# Designing an antibody Fv against the HicA toxin

The target is HicA, the toxin of a Methanocella toxin-antitoxin system.

Target sequence: MTKQAPIEPQKLVKLLEKLGYVNKTTDGLHAIFQREGNVKSIMIQQTRDLTPALLKQVLIKVSDQTGVSINTLNDMLKEM

Starting Fv, numbered sequentially along each chain: VH: QVQLVQSGAEVKKTGSSVKVSCKASGYTLTNEYIHWVRQAPGQALEWMGHFDLYNDNTKYNDKFKGRVTLTVDRSMSTAYMELSSLRSEDTAMYYCKTFYKKTEYWGQGTMVTVSS VL: DIVMTQSPDSLAVSLGERATINCKSSQSLSYDDDNKNALTWYQQKPGQPPKLLIYWASTRFSGVPDRFSGSGSGTDFTLTISSLQAEDVAVYYCQNVDEGGITFGQGTKVEIK

This is the structural model for those sequences.
Amino acid sequence: MTKQAPIEPQKLVKLLEKLGYVNKTTDGLHAIFQREGNVKSIMIQQTRDLTPALLKQVLIKVSDQTGVSINTLNDMLKEM
Amino acid sequence: QVQLVQSGAEVKKTGSSVKVSCKASGYTLTNEYIHWVRQAPGQALEWMGHFDLYNDNTKYNDKFKGRVTLTVDRSMSTAYMELSSLRSEDTAMYYCKTFYKKTEYWGQGTMVTVSS
Amino acid sequence: DIVMTQSPDSLAVSLGERATINCKSSQSLSYDDDNKNALTWYQQKPGQPPKLLIYWASTRFSGVPDRFSGSGSGTDFTLTISSLQAEDVAVYYCQNVDEGGITFGQGTKVEIK
Repeated sequence: MTKQAPIEPQKLVKLLEKLGYVNKTTDGLHAIFQREGNVKSIMIQQTRDLTPALLKQVLIKVSDQTGVSINTLNDMLKEM
Repeated sequence: QVQLVQSGAEVKKTGSSVKVSCKASGYTLTNEYIHWVRQAPGQALEWMGHFDLYNDNTKYNDKFKGRVTLTVDRSMSTAYMELSSLRSEDTAMYYCKTFYKKTEYWGQGTMVTVSS
Repeated sequence: DIVMTQSPDSLAVSLGERATINCKSSQSLSYDDDNKNALTWYQQKPGQPPKLLIYWASTRFSGVPDRFSGSGSGTDFTLTISSLQAEDVAVYYCQNVDEGGITFGQGTKVEIK
């Protein structure tokens, strides 16, 4: 099992923007992203780096909302 | 040291406008969000909107529809909130707020008093 | 529109005793797979701007004493001060963030009995 370092929230934000998400609201602690025509949102905690477990939970939601596989999402993050 | 410094108290008549400034000190405004929150005396906090420095977009609380304008002068590291068509119920303390390097900063507040 | 209602409006508690503040939303704020909202608690003392205590319903912000804790999900949230100190006399606000924006509760004033 490979140990992953936490990632900064801004990297995930850039991924979401590449996938067509737009920031709907933020209070500086939480940012809410949504794709046009979608009722579901992604909520990102902006104050801490994401642990591998928390990142996986978010990527599962993104995969479900976009149809992009988790493997592809991870590859996109690595290229950033 | 990092802080947000707001302009001084204002006394205004109904129907006029007020423009409150919020200057970043100890850093330069960059890619962050500047929020404006007000509080009438003895009452709850009320979110007015934000300016997103990542893309220069604004979002406003619909309660203020058309009366609030948020801008940023990047060269002066200063955010502005302008509230037009002032009413007596706009009498409040006005705060700016941001997150910078994982810490929340509030301005000291600007008291705006609106009278006829 | 979502309304955030706090109870009680004011609370008097003896030093060292537990204070409990409730925050309720007018609608469920849950998304599909998460019952927690972007719920935040602020402390505000007279003449000062609010100070962040808790975010993500239960996460203490850096530097906040352990006696402050948050809990709840869906529509019902609680801020608990396990052992009230003199410096905890303040008004406490809950705040919600959703796609439409930011909404504050009306506040709960905490006093020493």

Nothing here is measured in the laboratory: structures and binding effects alike are computational predictions.

## The light-chain loops CDR-L1 and CDR-L3

Design 1. Light-chain D34 only grazes target K61. What happens when D34S removes its charge?

Result: The edit is predicted to be harmless, and the starting Fv remains the baseline. Serine makes no lasting contact, which suggests that the brush with the lysine is worth little.

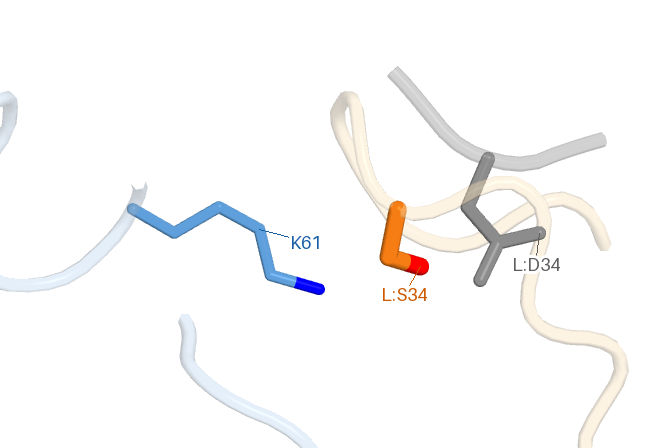
Light-chain D34S near target K61, with the old side chain gray, the new one orange and the target blue. In every panel, a dashed line is a polar contact in that particular model; the text follows the consensus of the predictions, so the two can differ.

Design 2. Light-chain I102, in CDR-L3, rests against target D27. How does the smaller, more polar side chain of I102T fare?

Result: It performs about as well as the baseline in silico and is not kept. Threonine loses the contact, but the pose shifts and heavy-chain H35 and H50 gain contacts with target T26, perhaps compensating.

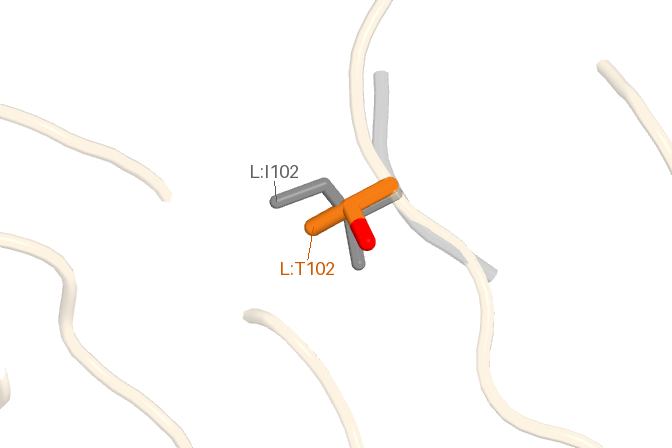
Light-chain I102T, with the old binder laid onto the new pose.

Design 3. Light-chain D32, in CDR-L1, has no consistent contact with the target. Does D32P matter?

Result: The edit is predicted to be harmful and is dropped. No reliable pose emerges, so contacts cannot explain why. Proline restricts the backbone and may distort the loop.

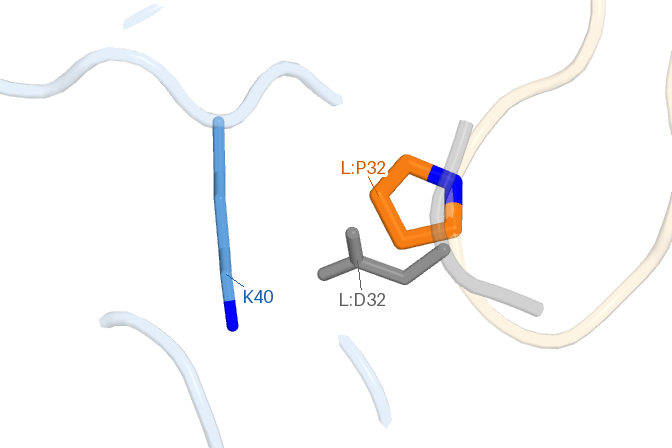
Light-chain D32P, shown with target K40.

Design 4. Light-chain E99, in CDR-L3, lies against target K24 and I32 and hydrogen-bonds to target S41. What follows when E99V makes it nonpolar?

Result: The modelled interface holds about level, and the baseline stands. Valine still touches target K24, and a backbone hydrogen bond to target T25 may offset the lost contacts.

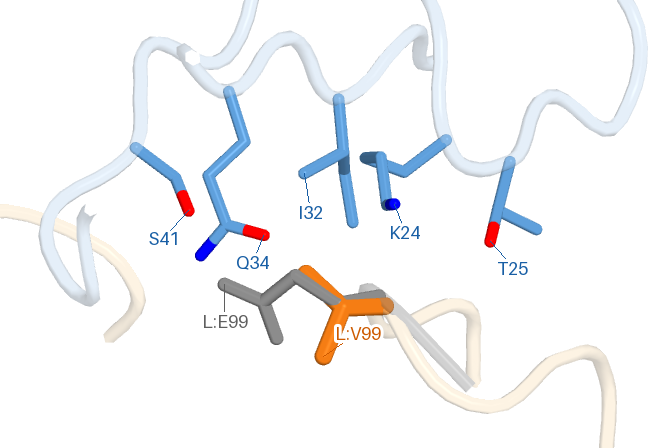
Light-chain E99V among target K24, T25, I32, Q34 and S41.

## Around target H30 and M43

Design 5. Light-chain W56, in CDR-L2, presses against target H30 and M43, and its backbone hydrogen-bonds to that histidine. What does trading the large ring for a hydroxyl, W56S, do?

Result: The modelled interface improves greatly, and this design becomes the baseline. Serine keeps the backbone bond and adds hydrogen bonds to target H30 and Q45, while neighbouring light-chain Y55 lets go of that glutamine. A small polar group probably fits between these polar residues more easily than tryptophan does.

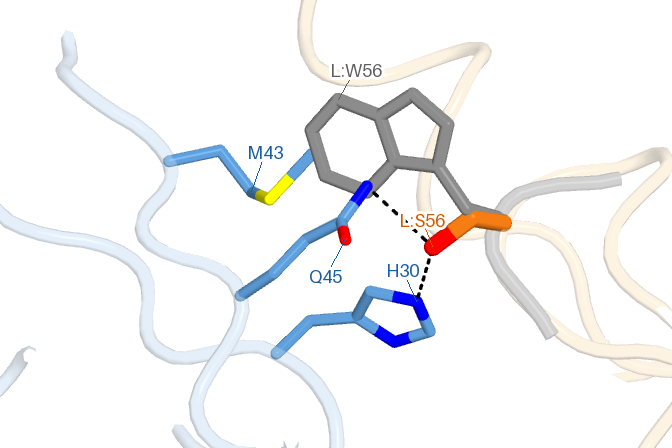
Light-chain W56S beside target H30, M43 and Q45.

Design 6. Light-chain Y31, in CDR-L1, now leans on target S41. What comes of shrinking it with Y31V?

Result: Little changes in silico, so tyrosine stays. Valine meets the hydrophobic target residues I32 and M43. Nearby effects may cancel: light-chain D33 gains a salt bridge to target K40, while light-chain K36 approaches the like-charged target K61.

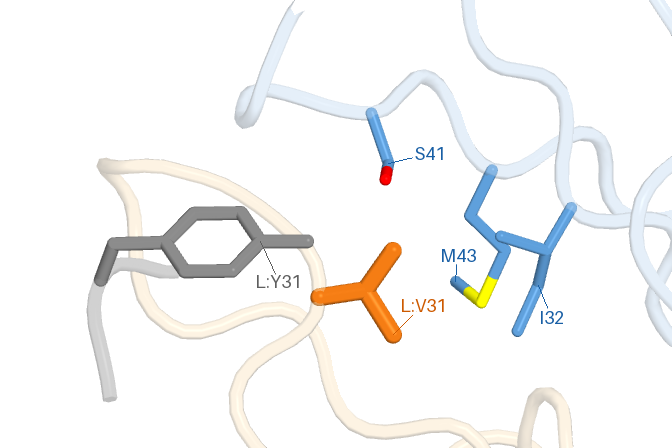
Light-chain Y31V with target I32, S41 and M43, the old binder laid onto the new pose.

Design 7. Light-chain S56 hydrogen-bonds to target H30 and Q45. How does a long, charged donor, S56R, compare?

Result: It underperforms the baseline in silico and is discarded. Arginine reaches target M43 and bonds to target Q45, but only its backbone bonds to target H30. Losing that side-chain bond and restoring bulk are plausible costs.

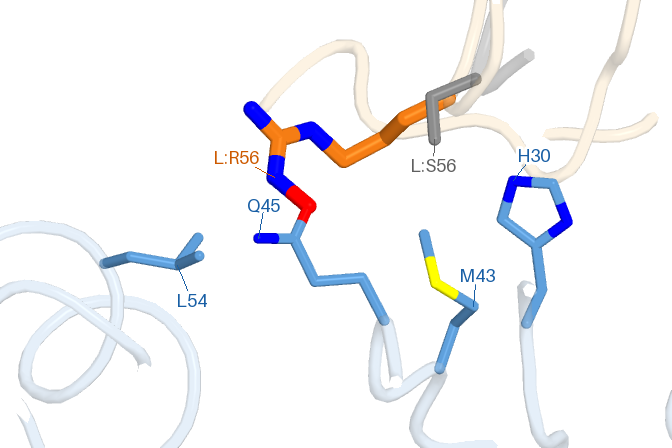
Light-chain S56R with target H30, M43, Q45 and L54.

## The target stretch from N23 to D27

Design 8. Light-chain I102 still sits against target D27. Does offering an amide, I102Q, make a difference?

Result: The edit is predicted to be harmless but is not adopted. Glutamine hardly reaches the aspartate. The pose shifts, with gains and losses elsewhere that seem to balance.

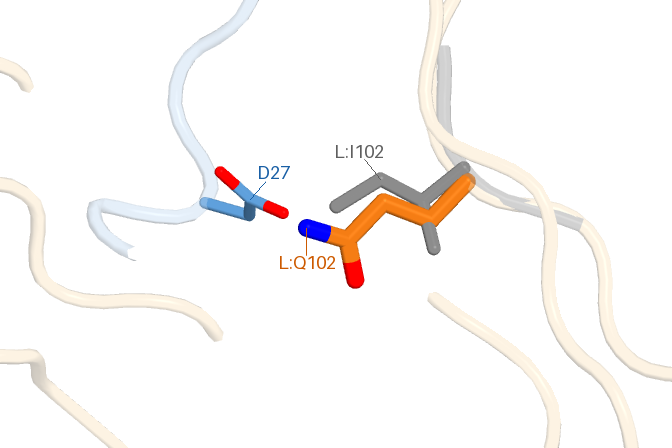
Light-chain I102Q near target D27, the old binder laid onto the new pose.

Design 9. Heavy-chain Y33, in CDR-H1, hydrogen-bonds to target N23 and rests on target T26. What happens with the smaller ring of Y33H?

Result: This design outperforms the baseline in silico and replaces it. Histidine makes the same contacts, so they do not explain the gain. A compact polar ring may simply sit more comfortably against this strand.

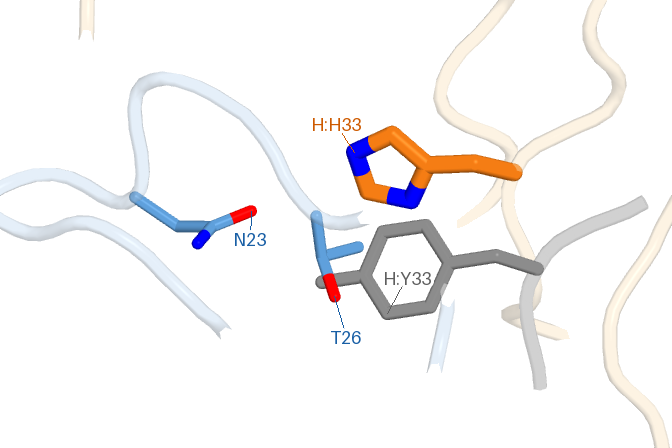
Heavy-chain Y33H beside target N23 and T26.

Design 10. Light-chain I102 keeps its contact with target D27 in the new baseline. What does a much larger residue, I102W, bring?

Result: The modelled interface deteriorates, and isoleucine stays. Tryptophan touches target D27 and bonds to the backbone of target T26, but light-chain Q95 loses its hydrogen bond to the aspartate. Since threonine and glutamine are tolerated, bulk is the likely problem.

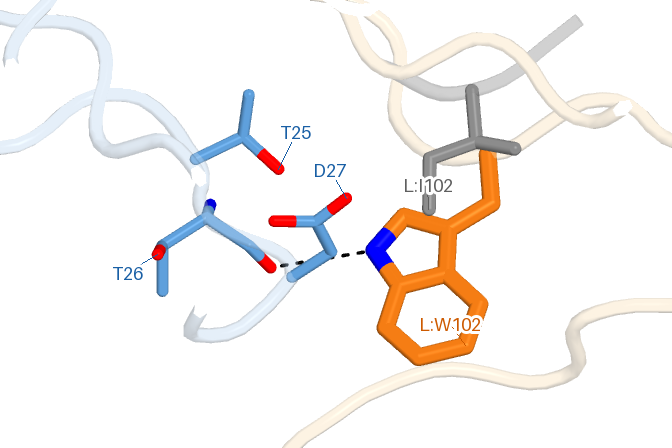
Light-chain I102W with target T25, T26 and D27.

## CDR-L1 and CDR-L2

Design 11. Light-chain D32 now touches target K61. How does the hydrophobic edit D32L fare?

Result: It roughly ties with the baseline in silico and is left out. Leucine settles against target V58 instead. The acid appears dispensable, supporting the idea that proline's trouble lies in the backbone.

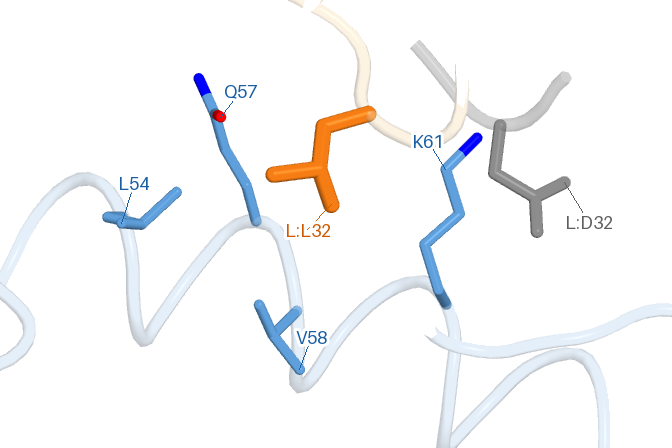
Light-chain D32L with target L54, Q57, V58 and K61, the old binder laid onto the new pose.

Design 12. Light-chain S56 bonds to target H30 through both backbone and side chain. What does S56R do now that heavy-chain H33 is present?

Result: Again it is predicted to be harmful, and serine stays. Arginine contacts target M43 and Q45 but forfeits the side-chain bond to target H30. This time it also lies near target R48, which may add charge repulsion.

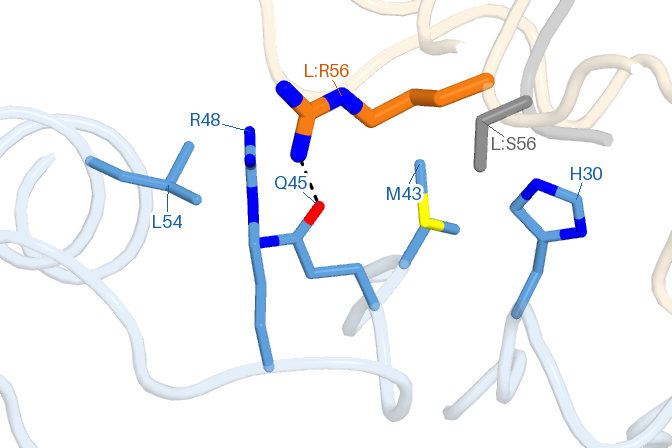
Light-chain S56R among target H30, M43, Q45, R48 and L54.

Design 13. Light-chain N35, in CDR-L1, has no regular partner on the target. Does adding a negative charge with N35D change anything?

Result: The predicted effect is neutral, and the baseline is unchanged. Aspartate finds no partner either, so its charge is probably too remote to count.

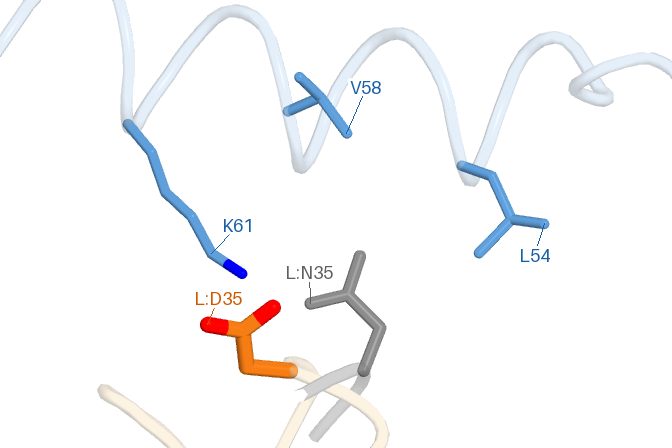
Light-chain N35D, shown with target L54, V58 and K61.

## The target's strands and neighbouring helix

Design 14. Heavy-chain H33 hydrogen-bonds to target N23 and lies against target T26. What if H33L makes it purely hydrophobic?

Result: The modelled interface deteriorates sharply, so histidine is retained. Leucine keeps the contact with target T26 but cannot bond to target N23. Tyrosine and histidine both can, which suggests that this site favors a ring with a polar group.

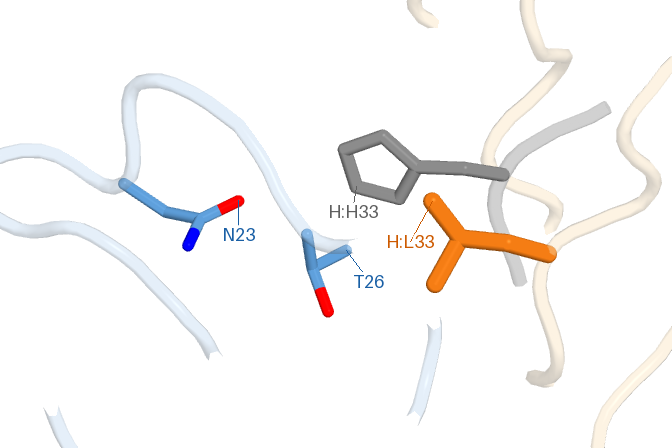
Heavy-chain H33L beside target N23 and T26.

Design 15. Light-chain E99 now touches target K24 and Q34 and bonds to target S41. What is the effect of shortening it with E99D?

Result: The edit is predicted to be harmless and is not carried forward. Aspartate keeps the packing and moves its hydrogen bond to target Q34, apparently an even trade.

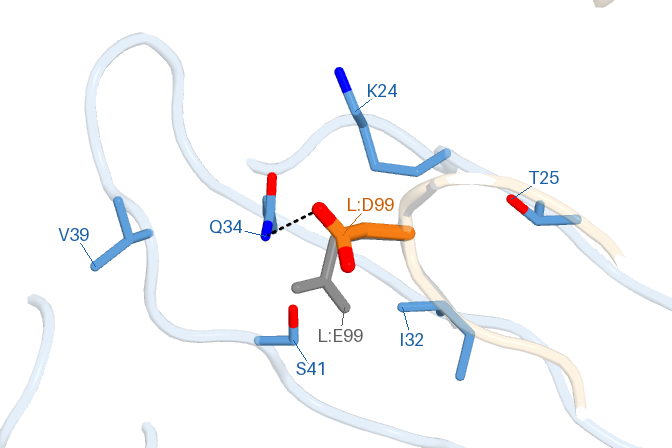
Light-chain E99D among target K24, T25, I32, Q34, V39 and S41.

Design 16. Light-chain A38, in CDR-L1, sits against target H30. How does the extra hydrophobic surface of A38L play out?

Result: The design underperforms in silico, and alanine stays. Leucine additionally reaches target I32 and M43, but light-chain Y55, S56 and Q95 lose hydrogen bonds to target T47, H30 and D27, respectively. The larger side chain probably pushes the surfaces out of alignment.

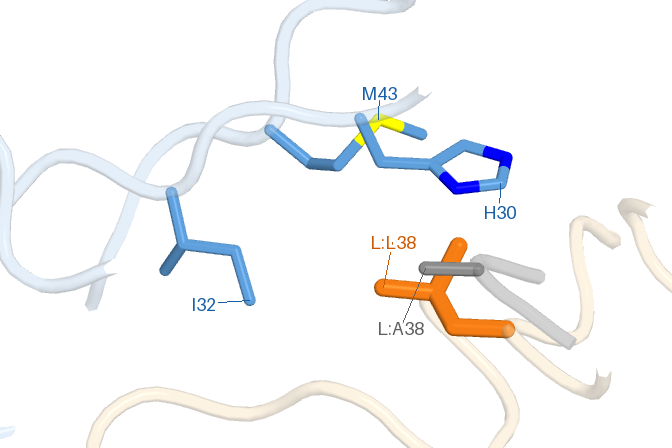
Light-chain A38L with target H30, I32 and M43.

Design 17. Heavy-chain Y54, in CDR-H2, makes only glancing contact with E17 on a target helix. What does Y54K do?

Result: The edit is predicted to be helpful and joins the baseline. Lysine forms a salt bridge with target E17, and the backbone of light-chain Y31 gains a hydrogen bond to target K61. Pairing opposite charges at a previously marginal contact is the likeliest reason.

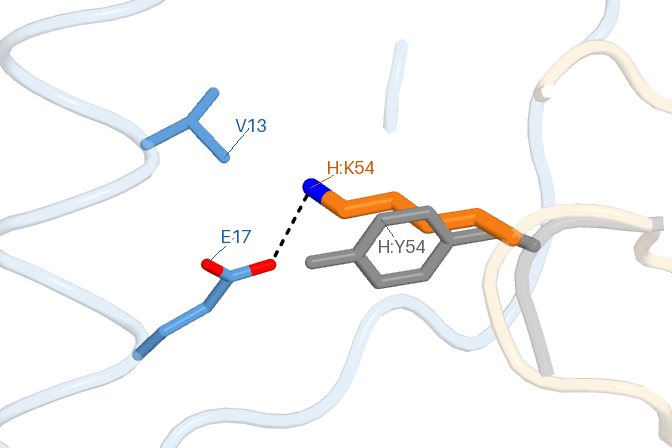
Heavy-chain Y54K near target V13 and E17.

## The whole interface

Design 17 is the best overall, combining light-chain W56S with heavy-chain Y33H and Y54K. It far outperforms the starting Fv in silico, and its interface is predicted with confidence.

Final sequence: VH: QVQLVQSGAEVKKTGSSVKVSCKASGYTLTNEHIHWVRQAPGQALEWMGHFDLKNDNTKYNDKFKGRVTLTVDRSMSTAYMELSSLRSEDTAMYYCKTFYKKTEYWGQGTMVTVSS VL: DIVMTQSPDSLAVSLGERATINCKSSQSLSYDDDNKNALTWYQQKPGQPPKLLIYSASTRFSGVPDRFSGSGSGTDFTLTISSLQAEDVAVYYCQNVDEGGITFGQGTKVEIK

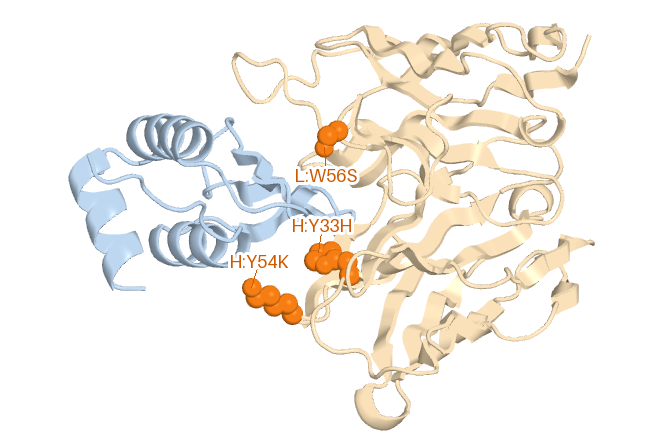
The final complex, with the target pale blue, the binder pale orange and the side chains that differ from the start as orange spheres.

The predictions favor a binder that grips the target's strands and loop from K24 to I32. Heavy-chain F99 and light-chain L52 and Y55 surround target L29 with hydrophobic surface, light-chain V97 lies against target T25, D27 and H30, and heavy-chain H35 bonds to the backbone of target T26. These binder positions are never edited, so their preferences are untested.

Among the edited positions, the predictions favor a small hydrogen-bonding residue at light-chain 56, facing target H30 and Q45, and a positive charge at heavy-chain 54, facing target E17. At heavy-chain 33 they favor a compact polar ring against target T26, although its bond to target N23 does not appear in the final model. Light-chain 31, 34, 35 and 99 tolerate the edits tried without gaining from them.

The predictions disfavor leucine at heavy-chain 33, proline at light-chain 32, and added bulk at light-chain 38, 56 and 102, where new packing tends to come at the price of existing hydrogen bonds.